Interviewer: The target is the ribonuclease VapC from Verrucomicrobiota: MTIVDTSVWIDFLEGGEHWTKERLKEKLGDRESLLYTEMILLEIIQGIRSREGRERIENEFGTLVLAAQKRSTTMLAAEIYQELQRKGFRIRSIIDCLIAATAIETGATILHKDRDFEVIAGHYPIITEKK

The starting design is an 85-residue minibinder: SLRRHFGEKADAHLQLLQFARNASARGAPQKIKRLGKLFTDNVMANYKASMEKYKGSPEGRAAIAEVDDTVRDAYDETIRILEAN

Where do they meet?

Designer: Binder helix 1 reaches target R23, E26, K27, P125 and I127. Helix 2 lies against target L76, E79, M1, the I104 to G107 stretch and the loop from Y124 to I127. Every structure and binding effect here is computed, not measured. Each round changes one binder residue in the parent, the best design so far.

Interviewer: If we make E8->Y in helix 1, do we lose affinity?

Designer: Yes, predicted affinity falls. Glutamate forms a salt bridge with target K27, while tyrosine packs against and hydrogen-bonds to target R23 and E26. These contacts apparently cannot replace a charge pair.

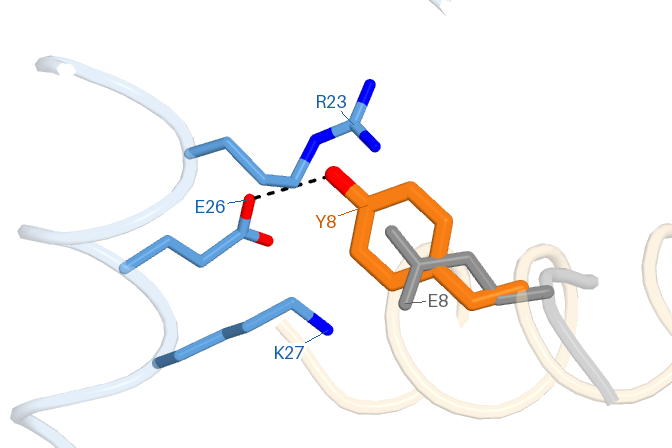
E8->Y beside target R23, E26 and K27, with the old side chain gray, the new one orange and target residues blue. Each close-up shows one of several predicted models, with close polar atoms joined by dashes; a bond that most other predictions lack is treated as absent in the text.

Interviewer: After N42->H in helix 2, does the binder attach better?

Designer: No, it is predicted to attach far less well. Asparagine hydrogen-bonds to the backbone of target I104 and E105 and touches T106. Histidine yields no reliable pose, so I can only infer that its ring fits poorly where the small amide sits.

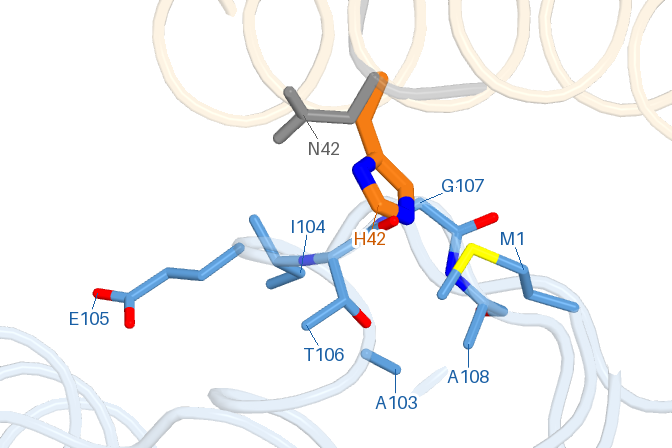
N42->H laid onto the parent's pose, near target I104, E105 and T106.

Interviewer: How does N46->I, one turn along, alter the interaction?

Designer: The modelled interaction is greatly diminished. Asparagine touches target M1 and hydrogen-bonds to the backbone of T106 and G107. Isoleucine has no polar group to make those bonds and merely rests on G107.

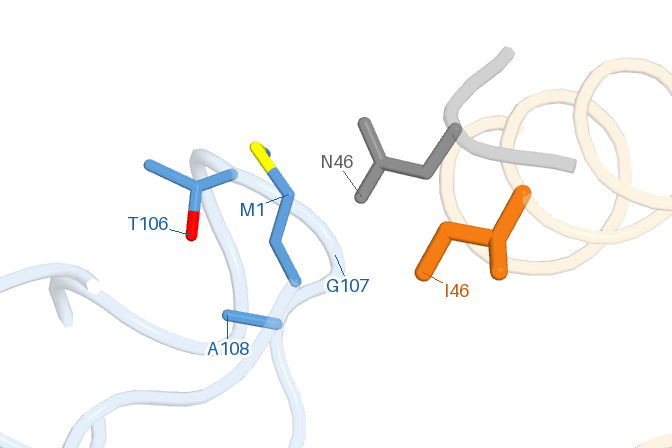
N46->I with target M1, T106 and G107.

Interviewer: Does G36->K in helix 2 undermine what the parent does well?

Designer: Yes, severely, in the prediction. Glycine only grazes target P125. Lysine presses against it, while binder L38 loses target I104 and binder N46 loses target M1. A long side chain may wedge the helix away.

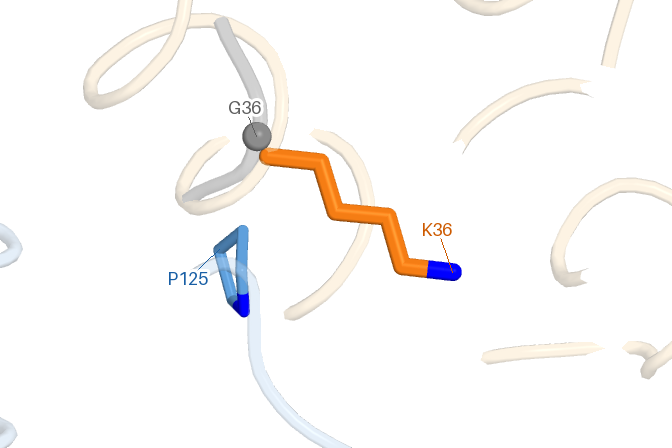
G36->K beside target P125.

Interviewer: Do we lose affinity with N46->Y?

Designer: Yes, predicted affinity drops sharply, and no dependable pose emerges. Tyrosine can hydrogen-bond, but its hydroxyl lies beyond a large ring, probably too far out to replace asparagine's bonds to the target backbone.

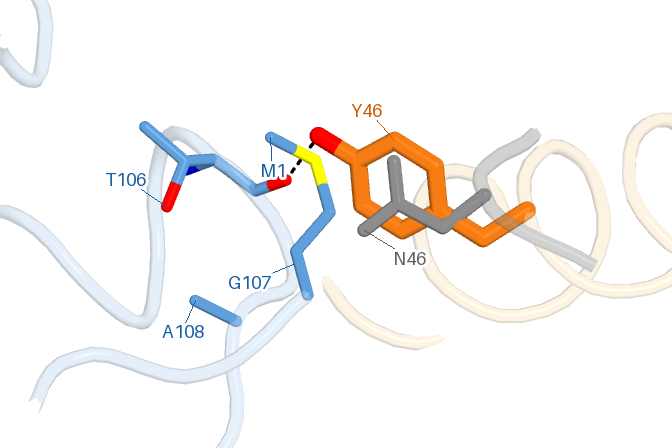
N46->Y with target M1, T106 and G107.

Interviewer: Does I32->H in helix 2 make the binder attach better?

Designer: No, computed attachment is much weaker. Both residues lie against target Y124, and histidine adds a hydrogen bond to target E83. I infer that a nonpolar partner for the tyrosine ring is worth more than that bond.

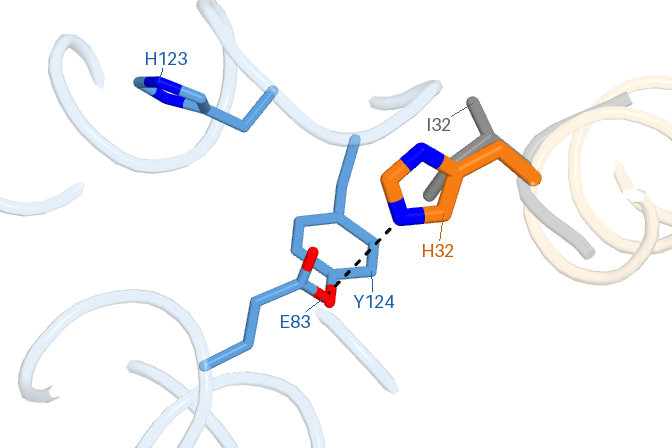
I32->H near target E83 and Y124.

Interviewer: What does L35->F, also in helix 2, do to the interaction?

Designer: It is predicted to diminish it greatly. Phenylalanine meets the same target residues as leucine, L76, Y124 and P125, but binder L38 loses target I104. Both side chains are hydrophobic, so size or shape is the likely problem.

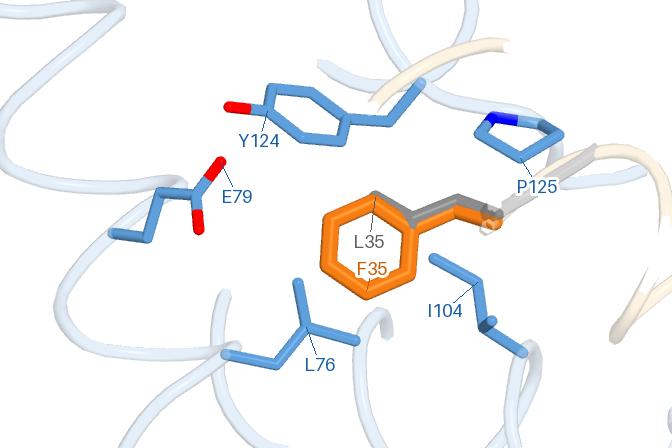
L35->F among target L76, Y124 and P125.

Interviewer: Does R4->I in helix 1 undermine the parent?

Designer: No, it keeps pace in the model, though the parent stays. Arginine pairs with target E26 but also sits near the positive R23. Isoleucine makes no lasting contact, so perhaps an attraction and a repulsion disappear together.

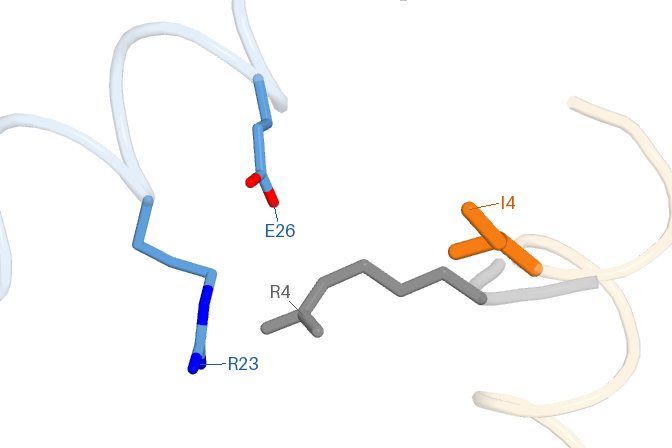
R4->I near target R23 and E26.

Interviewer: If we make N46->R, does affinity fall?

Designer: Yes, steeply, by prediction. Arginine keeps the contact with target M1 and the backbone bond to T106, but loses the bond to G107, and binder L38 leaves target I104. None of the three replacements reproduces asparagine's two backbone bonds, which suggests the pair matters.

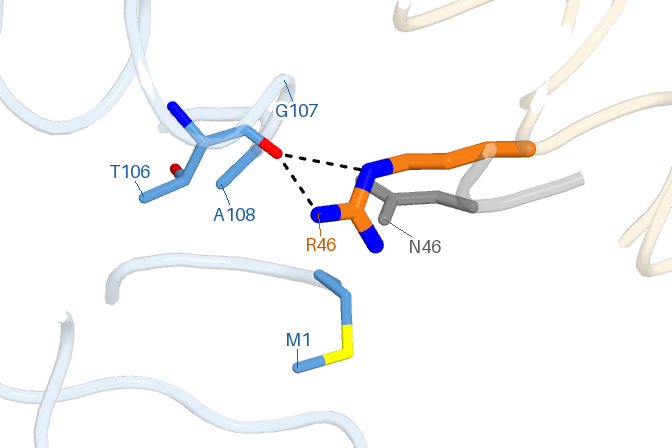
N46->R with target M1, T106 and G107.

Interviewer: After E8->K, does the binder attach better?

Designer: No, it is expected to attach about as before, so the parent stands. The salt bridge moves from target K27 to E26, though lysine also faces the like charges of R23 and K27. This mixed patch seems to accept either charge more readily than tyrosine.

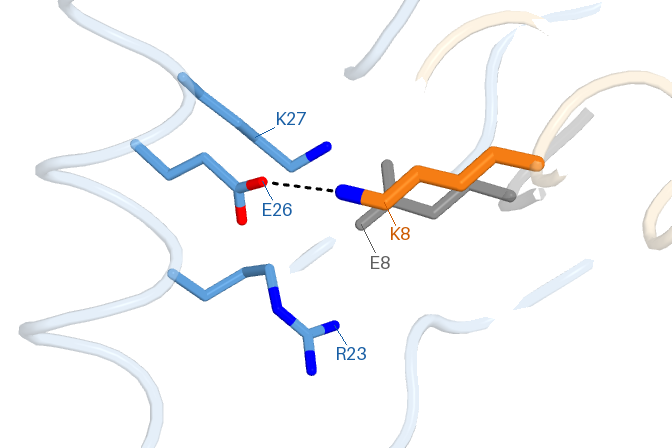
E8->K facing target R23, E26 and K27.

Interviewer: How does N42->L change the interaction?

Designer: The computed interaction is diminished. Leucine lies against target E105, T106 and G107 but cannot make asparagine's backbone bonds, and binder N46 loses its own bond to target T106. Helix 1 gains contacts, apparently too little to compensate.

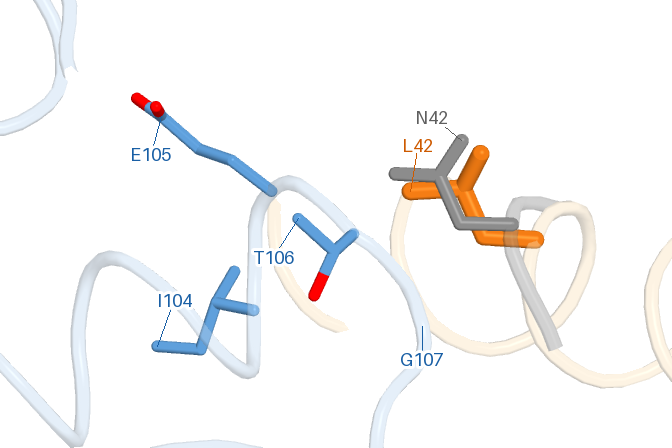
N42->L along target I104 to G107.

Interviewer: Does L16->K in helix 1 undermine the parent?

Designer: Yes, heavily, in the model. Leucine rests on target I127. Lysine keeps that contact, touches T109 and hydrogen-bonds to the backbone of M1 and G107, while binder F39 loses target I126. Burying a charge may cost more than those bonds return.

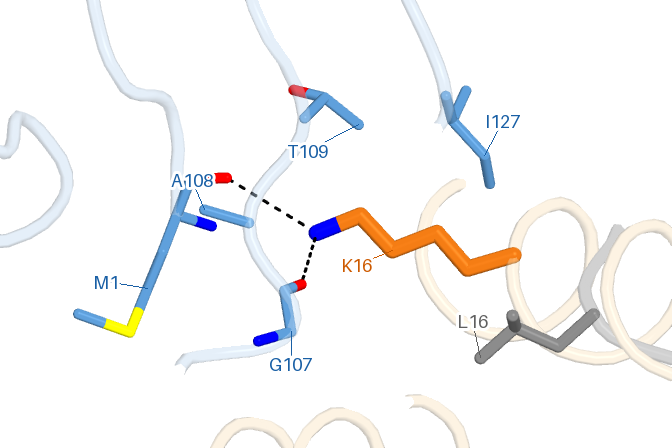
L16->K, with the old binder laid onto the new pose, near target M1, G107, T109 and I127.

Interviewer: Do we lose affinity with L16->Y?

Designer: Yes, the predicted loss is large. Tyrosine touches target P125 as well as I127, but binder L38 loses target I104. Taken with lysine, this suggests the spot suits a compact, wholly nonpolar side chain.

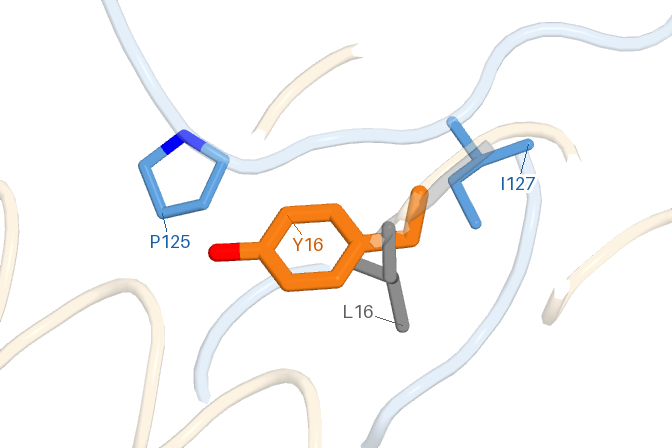
L16->Y against target P125 and I127.

Interviewer: With K9->F in helix 1, does the binder attach better?

Designer: Yes, it is predicted to attach better, and this becomes the parent. Lysine only brushes target M1, and phenylalanine has no persistent target contact. Binder F39 picks up target A108, but it also does so with E8->Y, so the contacts don't explain the gain.

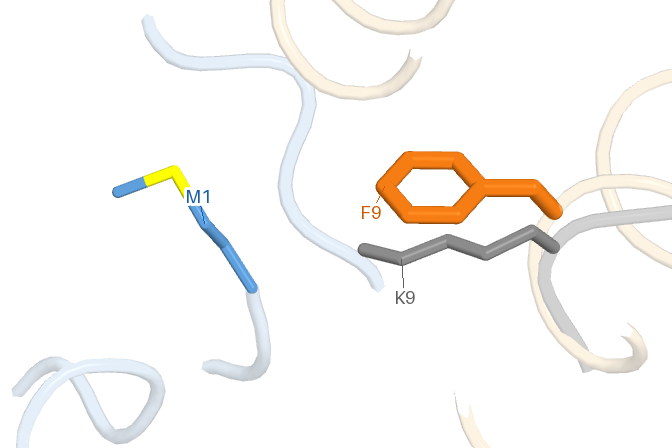
K9->F near target M1.

Interviewer: How does F39->A in helix 2 alter the interaction?

Designer: The modelled interaction is enhanced, and the new parent carries both F9 and A39. Phenylalanine touches target A103, I104, G107, A108 and P125 through I127, while alanine keeps only I104 and P125. Binder L38 loses target I104, but helix 1 gains: A12 meets target I127, L16 meets target P125, and Q15 hydrogen-bonds to the target's T128 backbone. Removing the ring may let that helix settle closer.

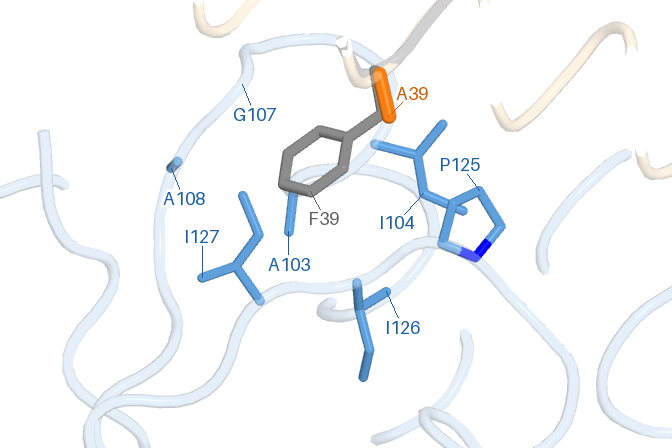
F39->A among target I104, G107, P125 and I127.

Interviewer: Does K53->I in helix 2 undermine this parent?

Designer: No, it is predicted to keep pace, and the parent is unchanged. Lysine's salt bridge with target E32 goes, and isoleucine finds no stable partner. The bridge may be dispensable, or offset by new hydrogen bonds from binder S1 and R4 to target D30 and E26.

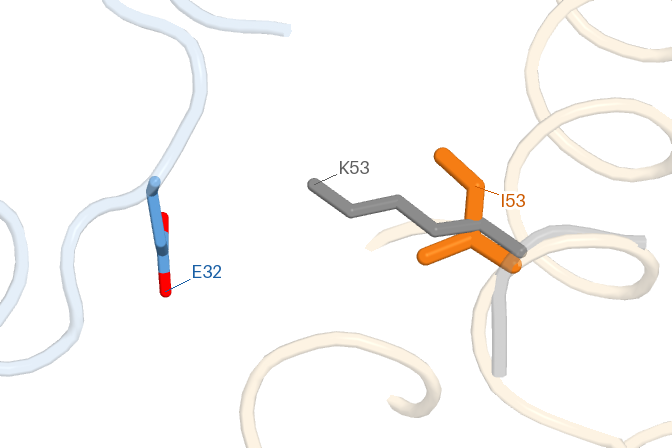
K53->I near target E32.

Interviewer: If we make A39->K, do we lose affinity?

Designer: Yes, computed affinity falls. Lysine adds hydrogen bonds to the backbone of target A103 and A108 and contacts with G107 and I127, but binder L16 loses target P125. Like phenylalanine, it probably crowds this space, and it brings a charge among nonpolar residues.

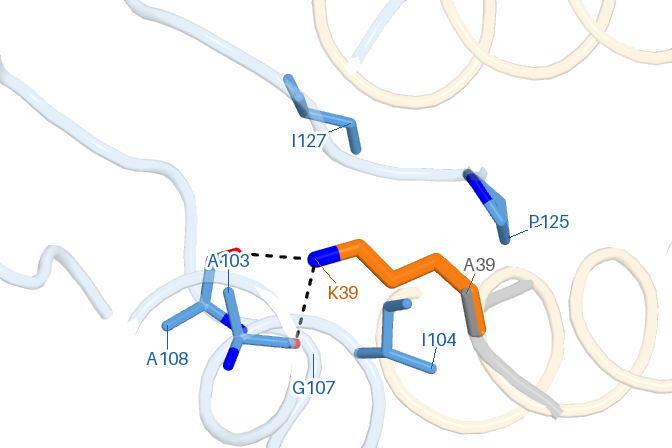
A39->K with target A103, I104, A108, P125 and I127.

Interviewer: After R4->P, does the binder attach better?

Designer: No, predicted attachment is about the same, so we keep arginine. Proline holds no target contact, giving up both the salt bridge to target E26 and the repulsion from R23. As with isoleucine, little seems to depend on this position.

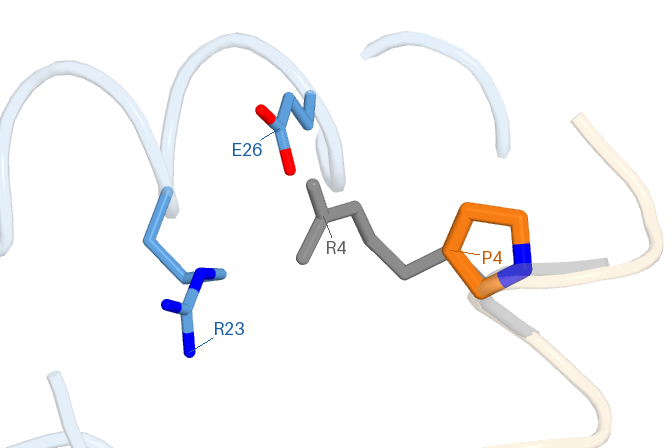
R4->P near target R23 and E26.

Interviewer: Which design is best overall?

Designer: The one carrying K9->F and F39->A, which has a confidently modelled interface and is predicted to bind far better than the start: SLRRHFGEFADAHLQLLQFARNASARGAPQKIKRLGKLATDNVMANYKASMEKYKGSPEGRAAIAEVDDTVRDAYDETIRILEAN

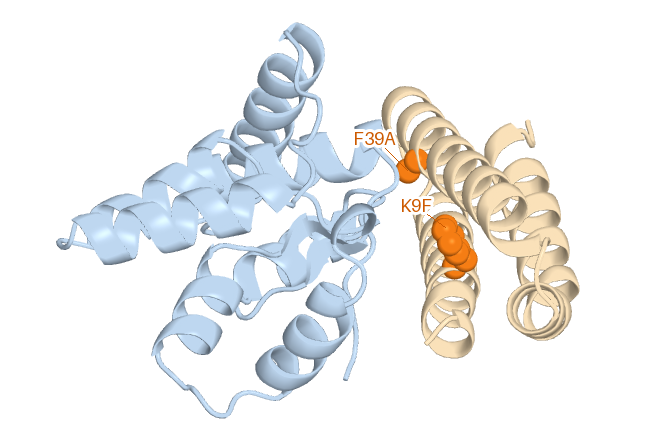
The final complex, with the target pale blue, the binder pale orange and the changed side chains, F9 and A39, as orange spheres.

Interviewer: What does this target want from a binder?

Designer: The predictions favor asparagines at binder positions 42 and 46, bonding to the target backbone from I104 to G107. They also favor aliphatic side chains, binder L16, I32 and L35, against the target's nonpolar patch of L76, Y124, P125 and I127. Nearby, small residues do best, glycine at binder position 36 and alanine at 39. Phenylalanine at 9 helps for unclear reasons.

At the edges, binder position 8 takes either charge, and positions 4 and 53 can give up their salt bridges. The changes to avoid are replacing either asparagine and putting rings or lysines into the nonpolar core, even when they add contacts.